# Substitutions in a minibinder against an Acinetobacter HEPN domain protein

Target sequence: MSNFSIDESVQLIKNSYTQELFKEVHSSYVIGNYRSAVVMLWSVVVTDLLLKLKDLDSIYNDEIAKKILKKIEKQLDVNKTSSTWEYELVEDFFKEFNFFGAPELEQFRHLQKMRHVCAHPVINEENLLYKPTKAKVYSLIEISMQSVFLRDALISSKAIDHVLKELNRIRSIINGKKERQLYFKNKLLPLMSDNVLKKFIEKLWIFVFVKTDDILQLNLDINLHILSFLAAEKKSNIYRFFKK

Starting binder sequence: SKEEAKEYLKAEKKILNFYLELAAKELKEVLENSKEEDIIKEIKEIAKDAKAFIEMMKIFSEYILKKIKEEQ

Predicted structure:
Amino acid sequence: MSNFSIDESVQLIKNSYTQELFKEVHSSYVIGNYRSAVVMLWSVVVTDLLLKLKDLDSIYNDEIAKKILKKIEKQLDVNKTSSTWEYELVEDFFKEFNFFGAPELEQFRHLQKMRHVCAHPVINEENLLYKPTKAKVYSLIEISMQSVFLRDALISSKAIDHVLKELNRIRSIINGKKERQLYFKNKLLPLMSDNVLKKFIEKLWIFVFVKTDDILQLNLDINLHILSFLAAEKKSNIYRFFKK
Amino acid sequence: SKEEAKEYLKAEKKILNFYLELAAKELKEVLENSKEEDIIKEIKEIAKDAKAFIEMMKIFSEYILKKIKEEQ
Repeated sequence: MSNFSIDESVQLIKNSYTQELFKEVHSSYVIGNYRSAVVMLWSVVVTDLLLKLKDLDSIYNDEIAKKILKKIEKQLDVNKTSSTWEYELVEDFFKEFNFFGAPELEQFRHLQKMRHVCAHPVINEENLLYKPTKAKVYSLIEISMQSVFLRDALISSKAIDHVLKELNRIRSIINGKKERQLYFKNKLLPLMSDNVLKKFIEKLWIFVFVKTDDILQLNLDINLHILSFLAAEKKSNIYRFFKK
Repeated sequence: SKEEAKEYLKAEKKILNFYLELAAKELKEVLENSKEEDIIKEIKEIAKDAKAFIEMMKIFSEYILKKIKEEQ
């Protein structure tokens, strides 16, 4: 039996616009309007990723996010009704930010194809609109919720800058070494894949040993506490990443 | 470059000194504030953490210096 609850998860969506849009998906799903649920679900996934991308650009001044936004704007200037940018955005979150893994990317490819056949008659199938099963829609909602809507601002390849900002934020709130390490272990570390963790360690090391600006000097103690935690608890990962 | 490697090694010494200052502060807090039955255990943890940090520093120093050499 699945322990995923759509009703409980909806309340956990932090972005209020995404939550409002998803409530339309949920309403359609509950009354058995599965085609409508799939079509809207795809739109909510793309919209939430676009909002996250805009946050990366405007709040974090992320150069990759800025480049992706300009690419989308250019494609829409050429053809305002084009939807090819939508799946490319999903791919970009996988490729550039490691926001989710390859299995999730394949599920989003499937969702996009299902959205197409739910919304457009299949010419050689007597002009029928595909109707997904309840179980399929539930599965796609679960993947979208866990991989996108409930994911906060911690984006895979750019998660590093967010984690560093979190460490700066909690520096004045959590003063103890062990408490800082526990916060990192429970809140930040599980969101990082091996590839992201390797890059995080490299960047954190550079901040501790190479960069000496005033803000980095203020965080030196918490950054060393986190490196010490990683040195002790992720020794095999460090050997695999850096001693090759 | 050779200059980059020298600058890294200077920074490494500074950071090791700062780490040792943090460890000394932690040791002092253990000696002043911990229950007598926990002192040896906590000192052992501080030493274990320092050993792990030095090992990581050695691994990463070799990694960084290798990358600097490969850029030439």

The target is an Apea-like HEPN domain-containing protein from Acinetobacter, possibly a single domain of it. The binder has 72 residues, so every three-digit position below belongs to the target.

The site is mostly helical. The binder's first helix lies against target Val208, Phe209, Leu220 and Leu224, while its second covers Trp205, Ala231, Ile238 and Phe242. Alongside these hydrophobic residues, the target offers charged Lys177, Glu202 and Asp221.

All structures and binding outcomes here are computer predictions, not measurements. Each mutant is made from, and compared with, the incumbent: the best design so far.

## p.Tyr8Phe/p.Ala11Gln/p.Glu26Gly/p.Ile59Glu

Is this combination predicted to be deleterious to binding?

Yes, severely. The mutant cannot be placed reliably on the target, so its contacts are unknown. It removes the groups that hydrogen-bond to Trp205 and pair with Lys177, and puts a charge where Ile59 meets Ile238, Tyr239 and Phe242. Any of these could contribute.

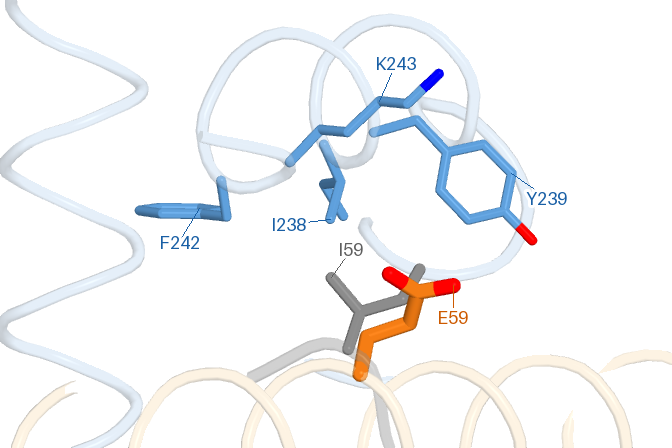
Binder p.Ile59Glu beside target Ile238, Tyr239, Phe242 and Lys243, with the old side chain gray, the new one orange and target residues blue. In every panel, a dashed line is a polar contact in that particular model; the text counts only contacts that most of the models share.

## p.Phe18Trp/p.Tyr19Trp/p.Met56Arg/p.Tyr63Met

How do these substitutions change predicted binding?

They erode it badly, leaving no dependable model of the complex. In the incumbent, Met56 nestles among Trp205, Leu227, Ala231 and Ile238, probably a poor home for charged arginine. The bulky tryptophans and the loss of Tyr63's hydrogen bond to Glu202 are also suspects.

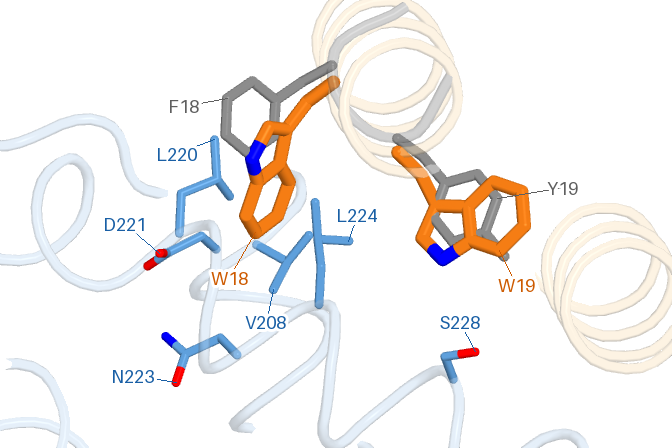
Binder p.Phe18Trp/p.Tyr19Trp, laid onto the incumbent's pose, near target Leu220, Asp221, Leu224 and Ser228.

## p.Glu26Gln

Relative to the incumbent, is p.Glu26Gln modelled as a tighter or a looser binder?

Far looser. Glu26, in the first helix, rests against Lys177 and forms a salt bridge with it; glutamine only grazes that lysine. The two side chains are similar in size, which points to the lost charge. A new hydrogen bond from binder Lys66 to the Lys244 backbone does not compensate.

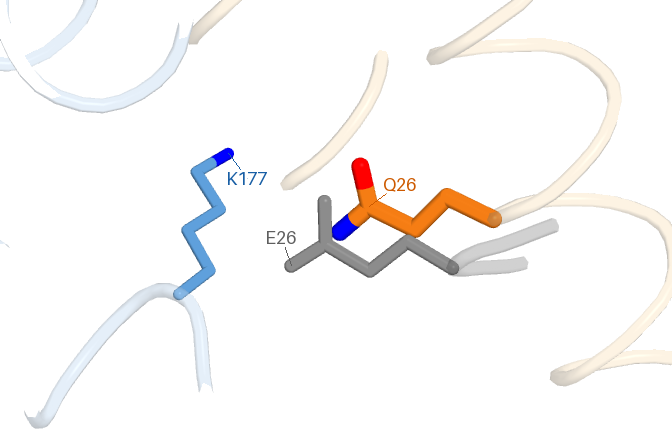
Binder p.Glu26Gln beside target Lys177.

## p.Ala52Asn/p.Phe53Ile/p.Met56Trp/p.Phe60Asn

Are these second-helix substitutions expected to harm binding?

Yes, greatly, and no trustworthy binding arrangement emerges. Polar asparagines replace Ala52, which faces Ala231 and Ala232, and Phe60, which touches Glu202, Trp205 and Phe242. Lost hydrophobic contact or crowding by Trp56 could be responsible, but the effects cannot be separated.

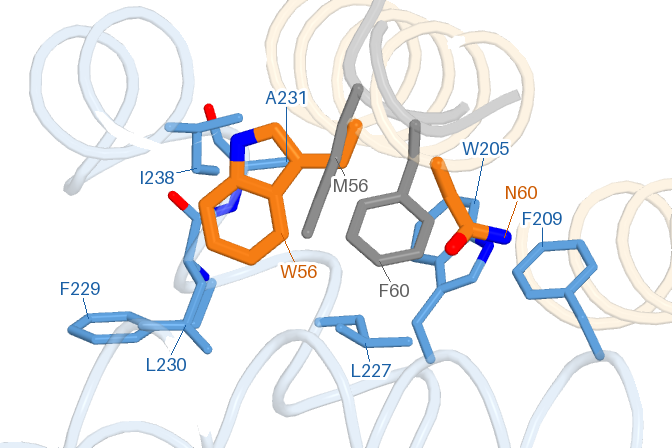
Binder p.Met56Trp/p.Phe60Asn, superimposed on the incumbent's pose, near target Trp205, Phe209, Leu227 and Ile238.

## p.Glu26Asp

What does p.Glu26Asp do to computed binding?

It weakens it. Aspartate keeps the salt bridge to Lys177 but, being one methylene shorter, no longer lies against the lysine. The penalty is smaller than with glutamine, suggesting that charge matters most here and reach adds to it.

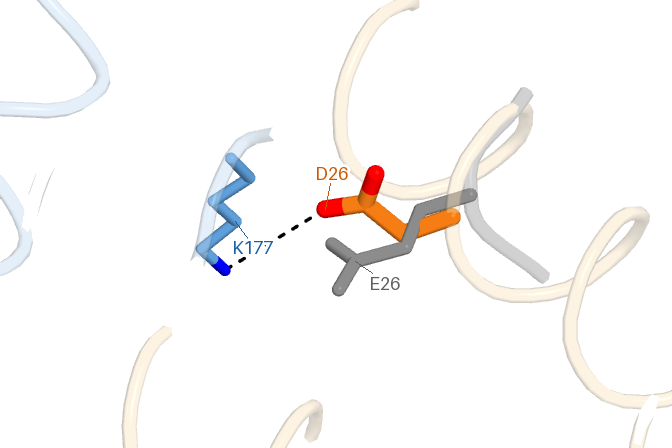
Binder p.Glu26Asp beside target Lys177.

## p.Glu12Asn/p.Glu26Phe/p.Ile59Phe/p.Phe60Tyr

Is this mutant predicted to bind more tightly or more loosely than the incumbent?

Much more loosely, with its position on the target unresolved. Phenylalanine cannot replace Glu26's salt bridge, a likely cost given the single substitutions there. Larger residues at 59 and 60 may also fit poorly near Phe242.

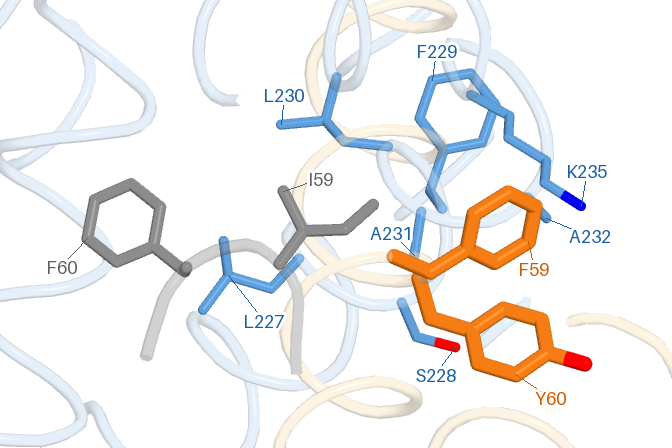
Binder p.Ile59Phe/p.Phe60Tyr, laid onto the incumbent's pose, with target Leu227, Ala231, Ala232 and Lys235.

## p.Tyr8Leu/p.Glu26Tyr/p.Ile59Trp/p.Phe60Ile

Is this set deleterious to modelled binding?

Yes, strongly. The complex is too uncertain for new contacts to be read. The acid facing Lys177 is again removed, as is Tyr8's hydrogen bond to Trp205, while the hydrophobic pair against Phe242 changes shape. No single substitution can be blamed.

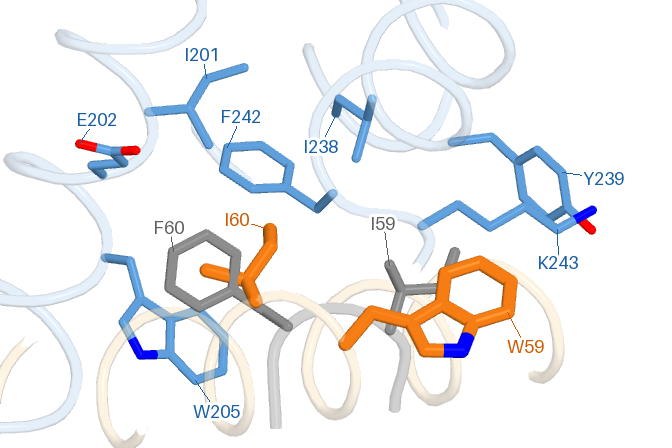
Binder p.Ile59Trp/p.Phe60Ile near target Trp205, Ile238, Tyr239 and Phe242.

## p.Tyr19Arg

Briefly, how does p.Tyr19Arg alter predicted binding?

It erodes it sharply. Tyr19, in the first helix, only brushes Leu224 and Ser228, but arginine brings a positive charge close to Lys177. Repulsion plausibly shifts the helix: Tyr8 loses its hydrogen bond to Trp205, Ile15 leaves Val208, and Phe18 leaves Asp221. Binder Lys66 also ends up near the like-charged Lys244.

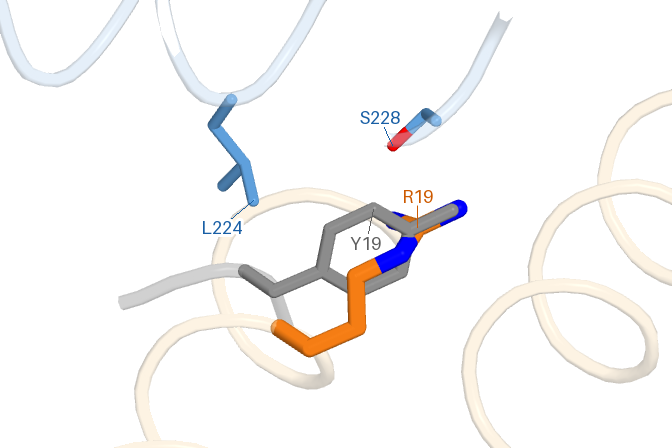
Binder p.Tyr19Arg with target Leu224 and Ser228.

## p.Lys66Arg

Compared with the incumbent, is p.Lys66Arg expected to be tighter or looser?

Neither; predicted affinity is about the same. Lys66, late in the second helix, has no lasting target contact, whereas arginine hydrogen-bonds to the Phe242 backbone and leans on Lys244. Such peripheral contacts may barely repay the cost of ordering a flexible side chain. Lysine stays.

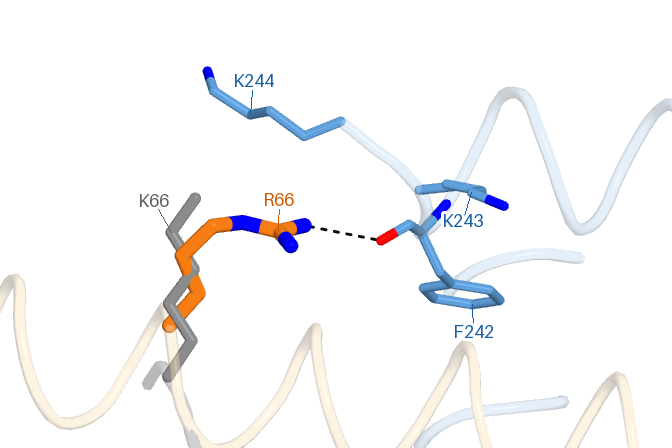
Binder p.Lys66Arg with target Phe242, Lys243 and Lys244.

## p.Ile15Glu/p.Tyr19Phe/p.Ala52Ser/p.Phe53Val

Do these substitutions damage computed binding?

Yes, heavily, and the binder finds no convincing placement. Ile15 ordinarily covers Val208 and Phe209, where glutamate's charge would probably be costly to bury. Shrinking Phe53 could also uncover Leu224, although neither change is tested alone.

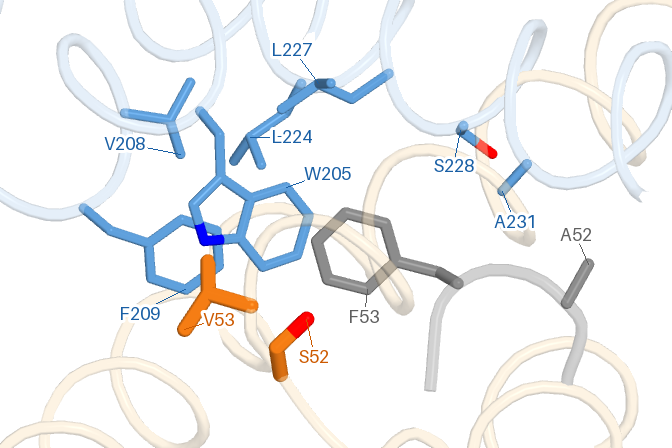
Binder p.Ala52Ser/p.Phe53Val, superimposed on the incumbent's pose, near target Leu224, Leu227, Ser228 and Ala231.

## p.Phe60Met

How does p.Phe60Met change predicted binding?

It boosts it, and this mutant becomes the incumbent. In the second helix, methionine keeps phenylalanine's contacts with Trp205 and Phe242 but touches Ile201 instead of Glu202. A flexible hydrophobic chain may fit between the target's aromatic residues more easily than a rigid ring. The gain comes despite Met56 losing contact with Leu227.

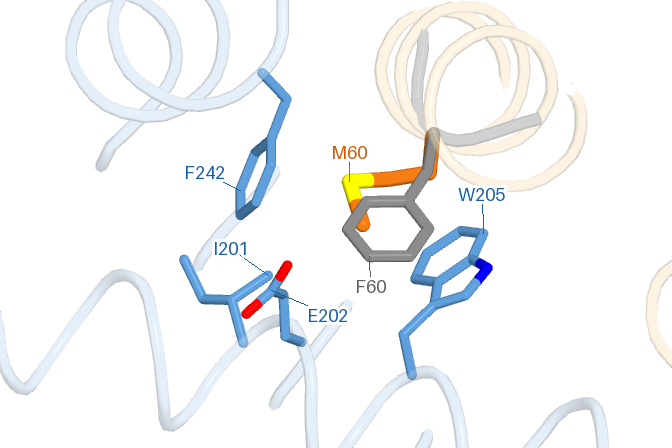
Binder p.Phe60Met among target Ile201, Glu202, Trp205 and Phe242.

## p.Phe18Tyr/p.Tyr19Gln/p.Glu26Trp/p.Ile59Ala

Against the Met60 incumbent, is this mutant modelled as tighter or looser?

Far looser, with no reliable bound structure. Tryptophan cannot form a salt bridge with Lys177, and alanine offers little of Ile59's hydrophobic surface. These likely costs obscure whatever the changes at 18 and 19 do.

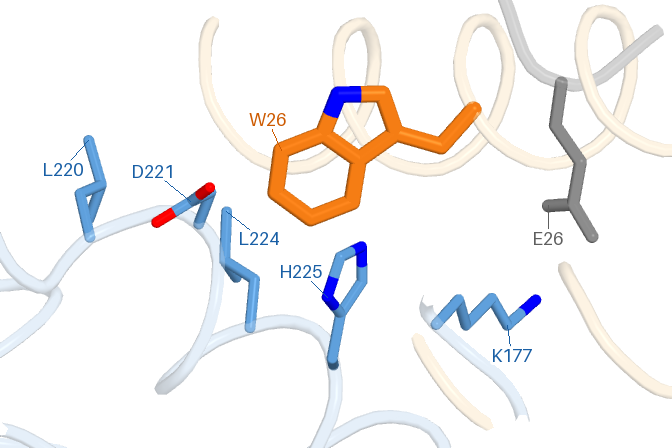
Binder p.Glu26Trp, laid onto the incumbent's pose, near target Lys177, Asp221, Leu224 and His225.

## p.Ile64Met

Is p.Ile64Met predicted to be deleterious?

No, it is roughly neutral. Ile64, in the second helix, scarcely reaches Trp205, while the longer methionine settles against it. Meanwhile, binder Leu22 loses contact with Asp221, perhaps offsetting that gain. The incumbent is unchanged.

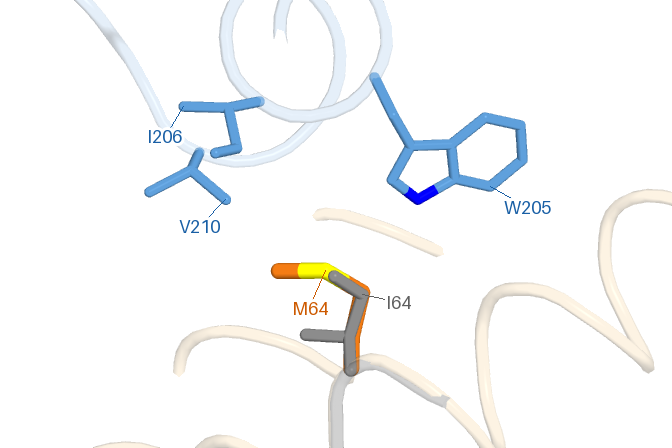
Binder p.Ile64Met with target Trp205, Ile206 and Val210.

## p.Ala11Ser/p.Ile15Val/p.Phe18Tyr/p.Ile64Met

In short, what do these substitutions do to computed binding?

They strengthen it, and all four join Met60 in the new incumbent. Where Ala11 only skims Phe209, serine hydrogen-bonds to its backbone. Tyr18 preserves the ring's contacts with Leu220, Asp221 and Leu224 and adds a hydrogen bond to Asp221. The smaller Val15 keeps Val208 and Phe209 but gives up Leu220 and Leu224, and Met64 again meets Trp205. Elsewhere, Phe53 gains Ser228 and Leu22 slips away from Leu224.

The new hydrogen bonds are an appealing explanation, since Met64 alone is neutral, but the credit belongs to the group.

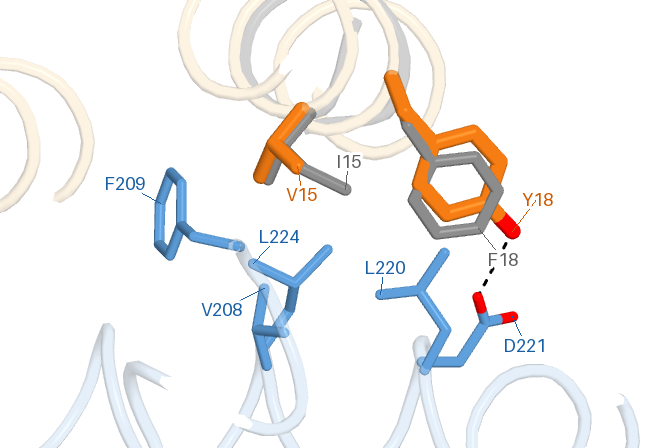
Binder p.Ile15Val/p.Phe18Tyr with target Val208, Phe209, Leu220, Asp221 and Leu224.

## p.Tyr8Phe/p.Tyr19Leu/p.Glu45Asp/p.Met60Phe

Is this mutant expected to hold the target more tightly or more loosely than the incumbent?

Much more loosely. Phe8 touches Trp205 but lacks tyrosine's hydrogen bond, Leu19 has no stable partner, and Phe60 returns to Glu202. First-helix contacts with Val208, Phe209 and Asp221 fall away, and additions such as a salt bridge from Asp45 to Lys178 do not compensate. Reversing the favorable Met60 substitution probably explains part of the loss.

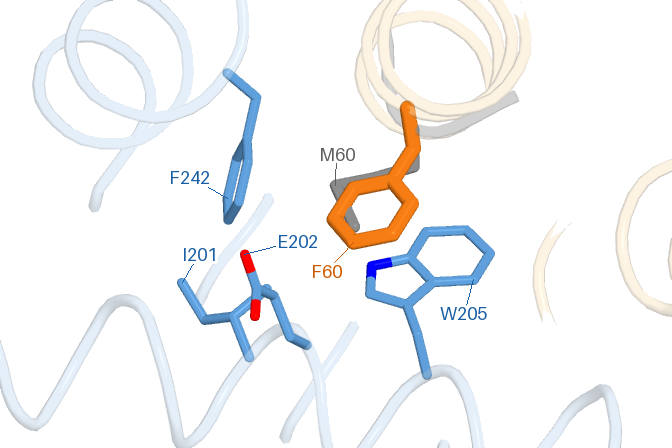
Binder p.Met60Phe among target Ile201, Glu202, Trp205 and Phe242.

## p.Tyr8Leu/p.Leu22Ile/p.Glu26Ser/p.Lys66Tyr

Is this combination harmful to predicted binding?

Yes, very. Leu8 loses the hydrogen bond to Trp205 and most of the contact with Val210, while Ser26 lets go of Lys177. Positions 22 and 66 make little contact before or after, so the changes at 8 and 26 are the likelier causes.

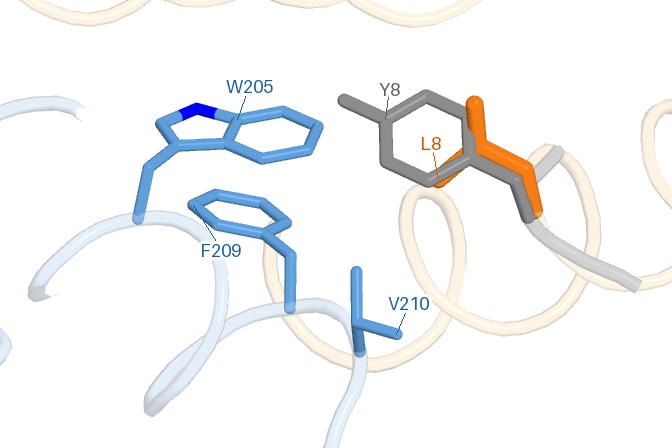
Binder p.Tyr8Leu with target Trp205, Phe209 and Val210.

## p.Ile59Ser

How does p.Ile59Ser affect modelled binding?

It erodes it. Ile59 sits against Ile238, Tyr239, Phe242 and Lys243, whereas small, polar serine holds none of them. Because this substitution comes alone, it is good evidence that the patch favors hydrophobic bulk.

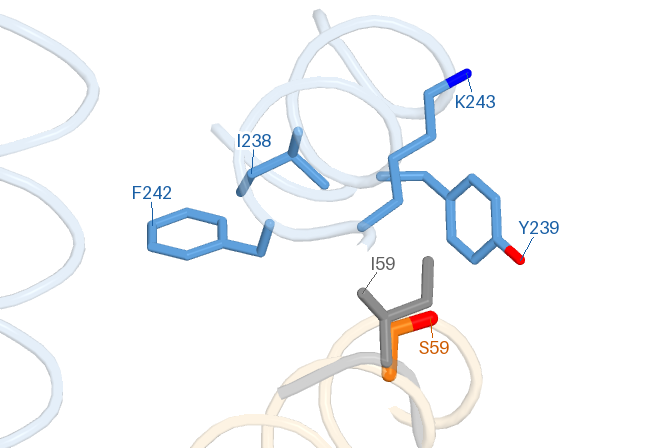
Binder p.Ile59Ser with target Ile238, Tyr239, Phe242 and Lys243.

## p.Glu12Asp/p.Tyr19Phe/p.Glu45Leu/p.Tyr63Phe

Relative to the incumbent, is this mutant a tighter or a looser predicted binder?

Far looser. Phe63 still contacts Glu202 and Phe242 but has no hydroxyl to hydrogen-bond with Glu202, and the shorter Asp12 largely withdraws from Phe209. Positions 19 and 45 remain marginal to the interface. The losses at 12 and 63 may outweigh the new contacts made by binder Phe53, Met56 and Met60.

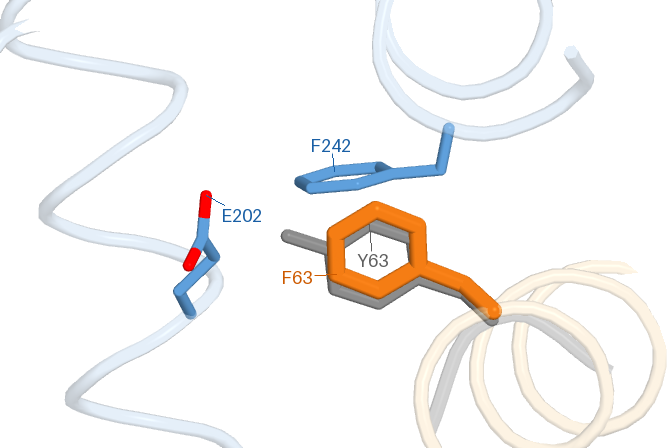
Binder p.Tyr63Phe with target Glu202 and Phe242.

## The resulting design: p.Ala11Ser/p.Ile15Val/p.Phe18Tyr/p.Phe60Met/p.Ile64Met

The best design overall is predicted to bind far better than the starting one, and its interface is modelled with confidence.

Final binder sequence: SKEEAKEYLKSEKKVLNYYLELAAKELKEVLENSKEEDIIKEIKEIAKDAKAFIEMMKIMSEYMLKKIKEEQ

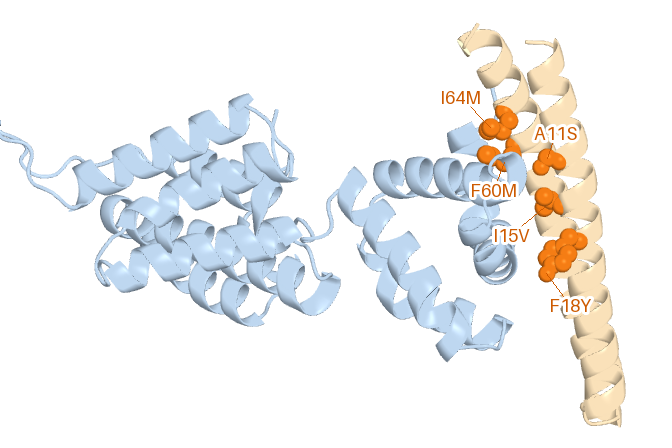
The whole final complex, with the target pale blue, the binder pale orange and side chains that differ from the start as orange spheres.

## What this target wants from a binder

The predictions favor a hydrophobic face spanning both helices. On the second, methionines at 56, 57, 60 and 64 gather around target Trp205, with methionine preferred to phenylalanine at 60. Ile59 supplies bulk against Ile238, Tyr239 and Phe242, small Ala52 faces Ala231 and Ala232, and Phe53 covers Leu224. On the first, Val15 covers Val208 and Phe209, helped at Phe209 by Glu12.

They also favor well-placed polar groups. The clearest is glutamate at 26, whose charge and length both appear to suit Lys177, which also pairs with binder Asp49. Hydroxyl-bearing Tyr8, Ser11, Tyr18 and Tyr63 hydrogen-bond to Trp205, the Phe209 backbone, Asp221 and Glu202, respectively, although none is tested alone. Binder Glu55, Glu62 and Lys67 add salt bridges to Lys235, Lys243 and Glu202.

The predictions argue against neutralizing or shortening Glu26, placing arginine at 19 near Lys177, and making position 59 small and polar. Less directly, the combined mutants warn against charges at 15, 56 or 59 and against removing the hydroxyls of Tyr8 and Tyr63.